Designing a minibinder against a DUF721 domain-containing protein

The target, a bacterial DUF721 domain-containing protein: MRSKNTIHIADLLKRVLGDRKFRQGVRKAEIALHWNEIVGPEIASRTRPVQLFRGRLIVECDHDVWRTELTFLKPEILKRIAEVEGEGAVKEIFLK

The starting binder: NEDLRIMRELLERYQRALERGAEGTDEMKELFSRFMKNLKRIARKKGQEDSFASIDAFEAYMLGIIPTPDGRVEAAKAMEMILEALEEDARQ

In silico complex, binder last:
């Protein structure tokens, strides 16, 4: 028999890592889960966020043409990330 | 509680792999992923599928640091803390 007073696993994980470390890990994962919405399906099929470090989101691109297109779209992409994760969550995008 | 027993066994195997340091990295990653898979099973049984995103994020973070000396130790401590909390919850 289950109870709503049982442990909530997301809260447990937050406590285990401390709020700061957990937030950074969740932030990267949430950006990845919403990546299709953030950059659109065509770009999402050719790219992937691989690291978030000190406000820098590192994104892998399969081809140079998507790297060029992403460079022009960086301001819009940053704005959409802020809508998902809050202001200042990602300050710059690095394309590799 | 079969899920918790499996998770305890996975942690014990992780701790033995940890004694081998860097040579145990691939094994530690696999054991950690299996541990998190069992955590998802527990979350599903509790009706907490809303925790899956957090479980995925936590796993991705920990798998990224396990290759480092401090990270693999931190992952072991995290597994132990998760298990202790779940075992205590189950005894309520």
């Amino acid at each position: 028999m289950r109870s709503k007073n049982t442990i909530h696993i997301a809260d447990l994980l937050k406590r285990v890592l401390g709020d700061r470390k957990f937030r950074q890990g969740v932030r990267k994962a949430e950006i990845a889960l919403h990546w299709n919405e953030i950059v659109g399906p065509e770009i999402a099929s050719r790219t992937r966020p691989v690291q978030l470090f000190r406000g820098r989101l590192i994104v892998e691109c399969d081809h140079d043409v998507w790297r060029t297109e992403l460079t022009f779209l960086k301001p819009e992409i940053l704005k959409r990330i802020a809508e998902v994760e809050g202001e200042g969550a990602v300050k710059e995008i690095f394309l590799k | 509680n079969e899920d918790l027993r499996i998770m305890r066994e996975l942690l014990e195997r992780y701790q033995r792999a940890l004694e081998r340091g860097a040579e145990g990295t691939d094994e530690m990653k696999e054991l950690f992923s299996r541990f998190m898979k069992n955590l998802k099973r527990i979350a599903r049984k509790k009706g907490q599928e809303d925790s899956f995103a957090s479980i995925d994020a936590f796993e991705a973070y920990m798998l990224g640091i396990i290759p480092t000396p401090d990270g693999r130790v931190e992952a072991a401590k995290a597994m132990e803390m998760i298990l202790e909390a779940l075992e205590e919850d189950a005894r309520q």

All structures and effects on binding described here were computed, not measured.

The first trial changed the binder by L39V/A43Y, both in helix 2, where L39 rested against target I9 and A43 grazed it. The pair was predicted to bind worse, and no reliable pose emerged. Shortening the leucine may have loosened the fit around I9, or the tyrosine may have crowded it. The starting binder remained the working design.

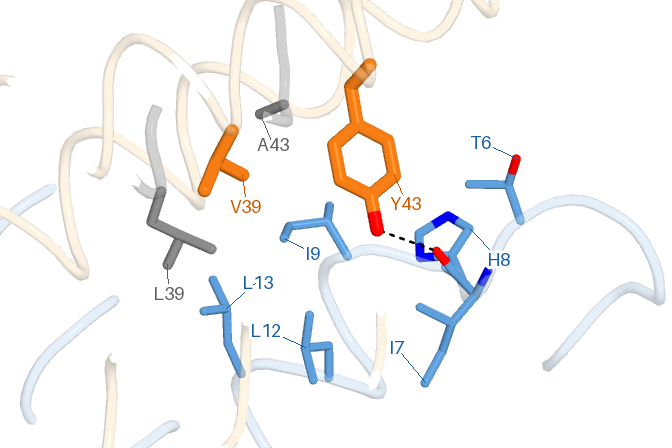
L39V/A43Y near target I7, I9 and L12, with old side chains in gray, new ones in orange and target residues in blue. Only one of the repeated predictions is pictured each time, with dashes for its possible hydrogen bonds; some don't hold up in repeat predictions, and the text doesn't count them.

Next came A53S/Y61F in helix 3. A53 had no stable partner, while Y61 lay against target L17. The pair likely tied with the working design on binding and was not kept. S53 skimmed target E30, L33 and H34, and F61 met target F22, G25 and V26, but binder A57 lost V26. The gains and losses may have cancelled.

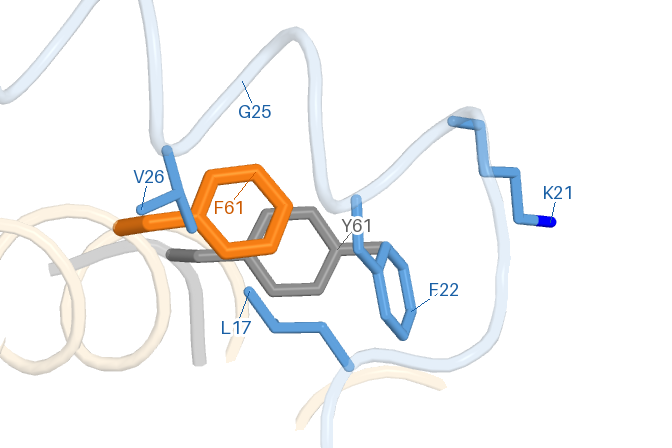
Y61F beside target L17, F22, G25 and V26.

K46N replaced a helix 2 lysine that brushed target I7 and I9. The modelled complex showed essentially unchanged binding, and the change was set aside. The asparagine settled against target T6, apparently trading one modest contact for another.

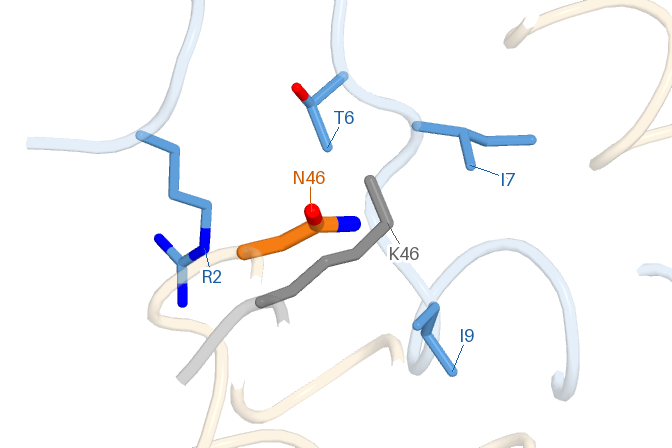
K46N near target T6, I7 and I9.

K46R/S51N altered the same lysine along with S51 in helix 3, which sat against target I9 and A10 and hydrogen-bonded to the A10 backbone. In the prediction, the pair seemed to disfavor complex formation, and it was dropped. The pose was uncertain. Asparagine may fit poorly so close to the target backbone, though the arginine could also have been responsible.

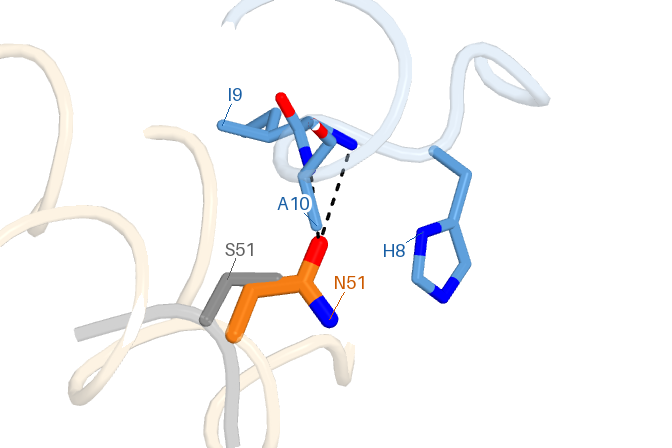
S51N beside target H8, I9 and A10.

S54Y enlarged a helix 3 serine that touched target A10 and F22. It was computed to be binding-neutral and was not adopted. The tyrosine reached target A10, V26, E30 and L33 and hydrogen-bonded to E30. The contacts did not explain why that wider reach brought no benefit.

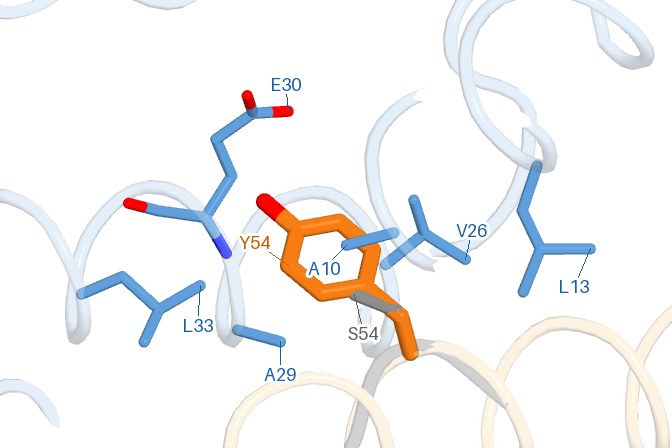
S54Y among target A10, V26, E30 and L33, with the old binder overlaid on the new pose.

I42N/A43L changed two helix 2 residues at the fringe of target I9. The variant was predicted to bind worse and was discarded. It could not be placed with confidence. A polar asparagine would suit that nonpolar spot poorly, and leucine might crowd it, but the two effects were not separated.

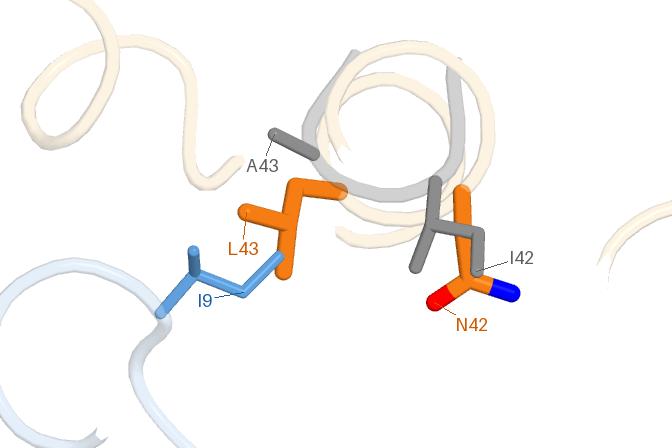
I42N/A43L near target I9, with the variant overlaid on the earlier pose.

K46N/M81R revisited the lysine near target I7 and I9 and replaced a helix 4 methionine lying on target V16. The pair won on predicted binding and became the working design. N46 again met target T6, while R81 kept the V16 contact and hydrogen-bonded to its backbone. Binder A57 moved from target V26 to A29 and E30, binder F58 picked up V26, and binder Y61 left target L17. Since K46N alone had tied, the arginine probably drove the gain, perhaps with help from N46. Its long stem can pack like methionine while its tip donates hydrogen bonds.

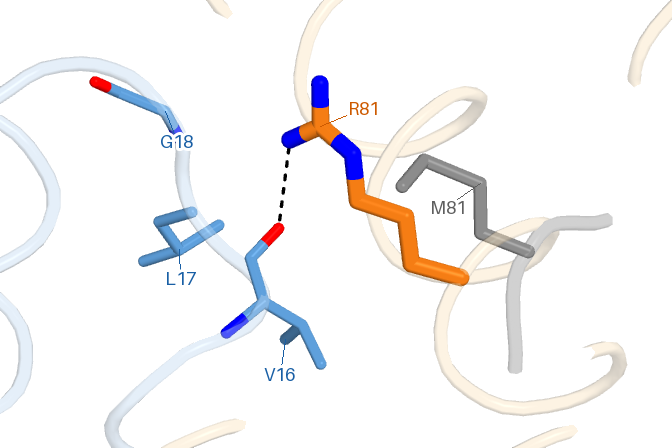
M81R beside target V16, L17 and G18.

F58A removed a helix 3 ring nestled among target L13, V16, L17 and V26. The modelled complex showed impaired binding, so F58 stayed. Alanine reached only L13, and neighboring contacts rearranged. A methyl group was presumably too small to cover this hydrophobic patch.

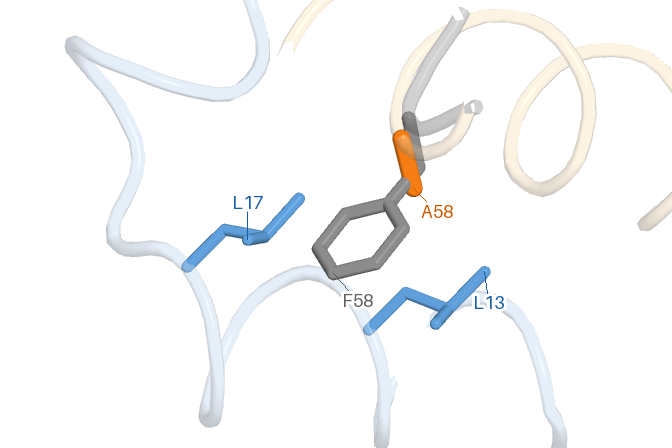
F58A near target L13 and L17, with the old binder overlaid on the new pose.

S51W/R81F put aromatic rings in place of the residues bonded to the backbones of target A10 and V16. Relative to the working design, it was predicted to disfavor complex formation strongly and was rejected. No dependable pose was found. Phenylalanine cannot make arginine's hydrogen bond, and tryptophan probably overfilled the serine's space, so either could have contributed.

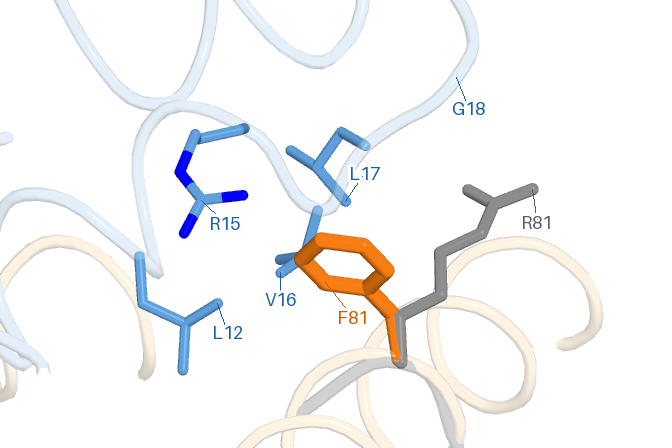
R81F near target R15, V16 and L17, with the variant overlaid on the earlier pose.

A43M lengthened the helix 2 alanine that just reached target I9. It was a loss for computed binding and was not kept. Methionine pressed against I9, but the pose shifted: binder Q48 and D50 lost target H8, and Q48 lost its bond to the I9 backbone. Bulk here seemingly pried the neighboring polar contacts apart, consistent with the earlier losses involving tyrosine and leucine.

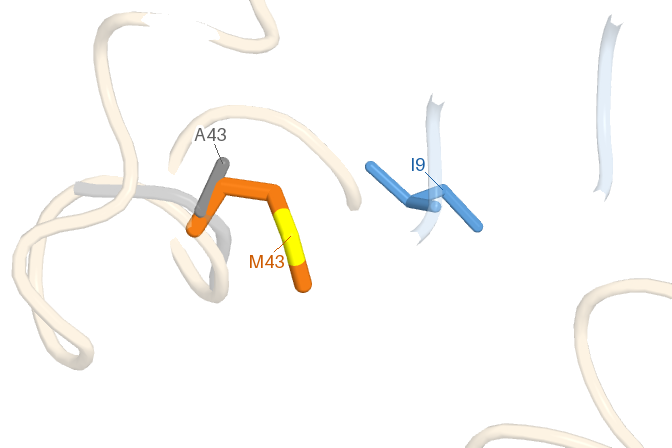
A43M beside target I9, with the old binder overlaid on the new pose.

G64K/E74M changed a helix 3 glycine with no lasting contact and a helix 4 glutamate that touched target L17 and F22 and bonded to the G18 backbone. The variant was predicted to bind better and became the working design. In a shifted pose, K64 lay on target L33 and M74 on target F22, G25 and V26. Binder Y61 gained a hydrogen bond to target E30 and binder I42 closed on target I9, while binder A57 and F58 gave up some contacts. Methionine plausibly suited its nonpolar surroundings better than a carboxylate would, but neither change was tested alone.

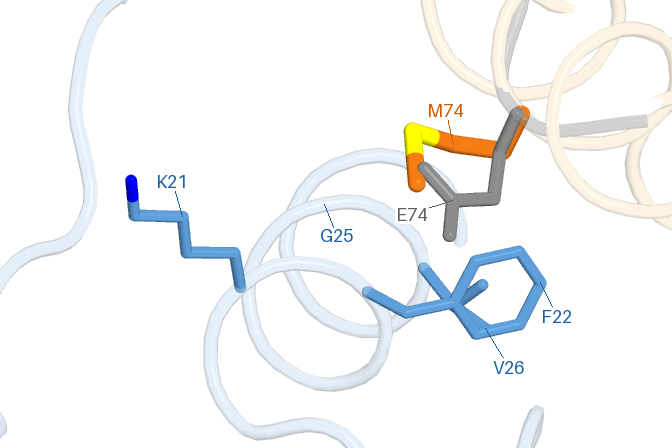
E74M by target F22, G25 and V26, with the old binder overlaid on the new pose.

M62L swapped a helix 3 methionine resting on target F22. It likely tied on binding, and the methionine stayed. Leucine touched the same ring, suggesting that either hydrophobic side chain could serve.

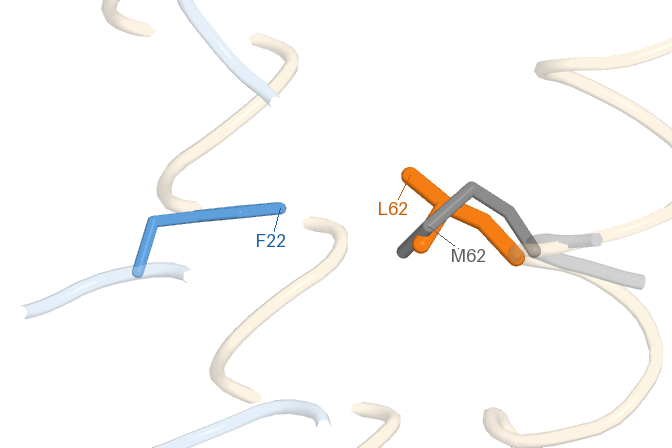
M62L beside target F22.

Y61R replaced the helix 3 tyrosine, which by then contacted target L17, V26 and E30 and hydrogen-bonded to E30. The modelled complex showed improved binding, and the change was carried forward. Arginine lay along V26 and formed a salt bridge with E30, while binder M62 and I65 gained contacts with V26 and E30, respectively. Charge pairing was the likely advantage, something the uncharged phenylalanine tried earlier could not offer.

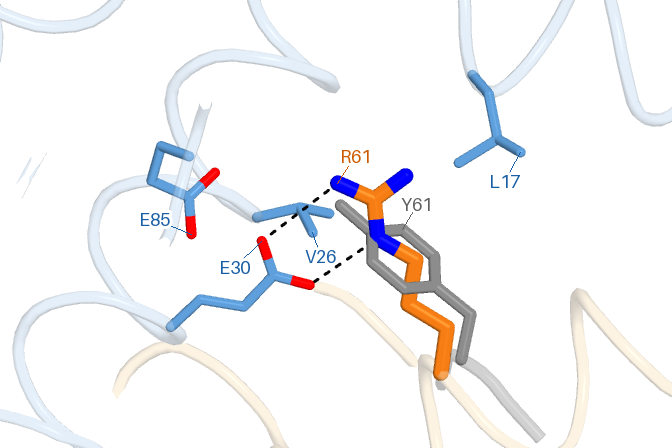
Y61R among target L17, V26, E30 and E85.

T68V altered a loop threonine leaning on target L33. In the prediction it seemed to leave complex formation unaffected, and it was not taken up. The similarly shaped valine kept the L33 contact, so the hydroxyl probably mattered little.

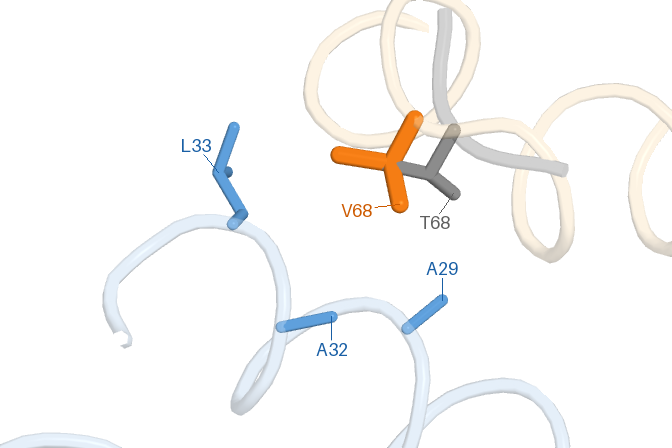
T68V near target A29, A32 and L33.

A53R placed a charge at a helix 3 position with no consistent target contact. It was computed to be binding-neutral and was left out. Arginine found no steady partner either, which probably explained the tie.

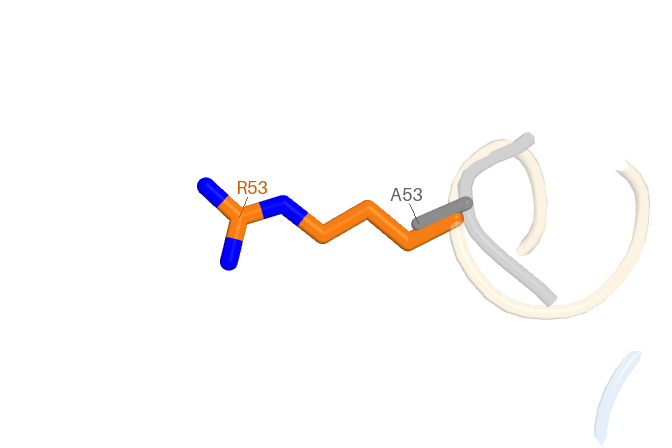
A53R, with no target residue close enough to show.

Q48L/D89L replaced two polar residues. Q48, in a loop, touched target H8 and hydrogen-bonded to the I7 and I9 backbone; D89, in helix 4, touched target T6 and I7 and bonded to the I7 backbone. The variant was predicted to bind far worse and was discarded. L48 still met target I9 and L89 met I7, but neither side chain could hydrogen-bond. Binder S51 also lost its hold on target A10, and binder I42 lost I9. The likely cost was leaving this stretch of target backbone without polar partners, though each change's share was unknown.

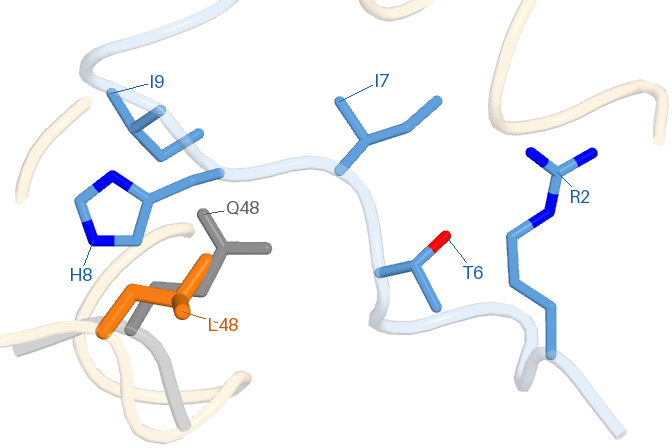
Q48L beside target I7, H8 and I9.

A60S added a hydroxyl to a helix 3 alanine that had no regular contact with the target. It likely tied with the working design on binding and was not kept. The serine also stayed unengaged, presumably lying outside the interface.

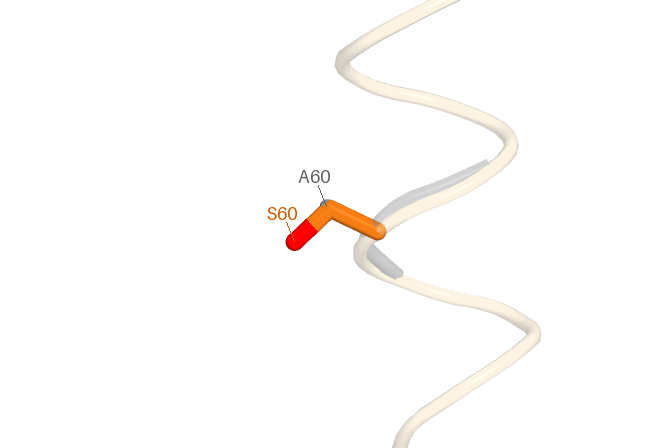
A60S, with no target residue near enough to be drawn.

The best design carried K46N/Y61R/G64K/E74M/M81R. It was predicted to bind far better than the starting binder, with a confidently modelled interface.

Its sequence: NEDLRIMRELLERYQRALERGAEGTDEMKELFSRFMKNLKRIARKNGQEDSFASIDAFEARMLKIIPTPDGRVMAAKAMERILEALEEDARQ

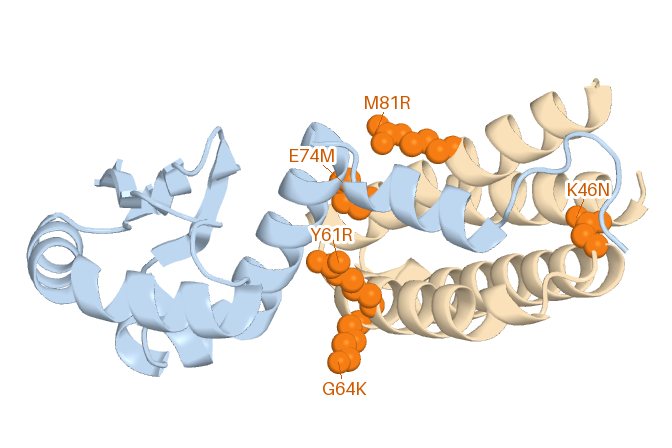
The whole final complex, with the target in pale blue, the binder in pale orange and side chains that differ from the start as orange spheres.

Overall, the predictions favored polar partners for the target backbone from I7 to A10, supplied by binder Q48, S51 and D89, with a small residue at binder position 43. They favored hydrophobic cover for target I9, L12, L13, V16 and L17, from the large ring of binder F58 together with L39, I42, I55, I82, A85 and L86. Farther along, binder M62 and M74 gave target F22 and V26 nonpolar neighbors. Arginine suited binder positions 61 and 81, which in the final model formed salt bridges with target E30 and D19, respectively.

The predictions argued against adding bulk at binder position 43 or shrinking F58 and, on the evidence of paired changes, against enlarging S51, disturbing L39 or I42, or replacing the backbone-binding side chains with nonpolar ones. The substitutions tried at binder positions 53, 54, 60, 62 and 68 offered no expected gain, even when they touched more of the target.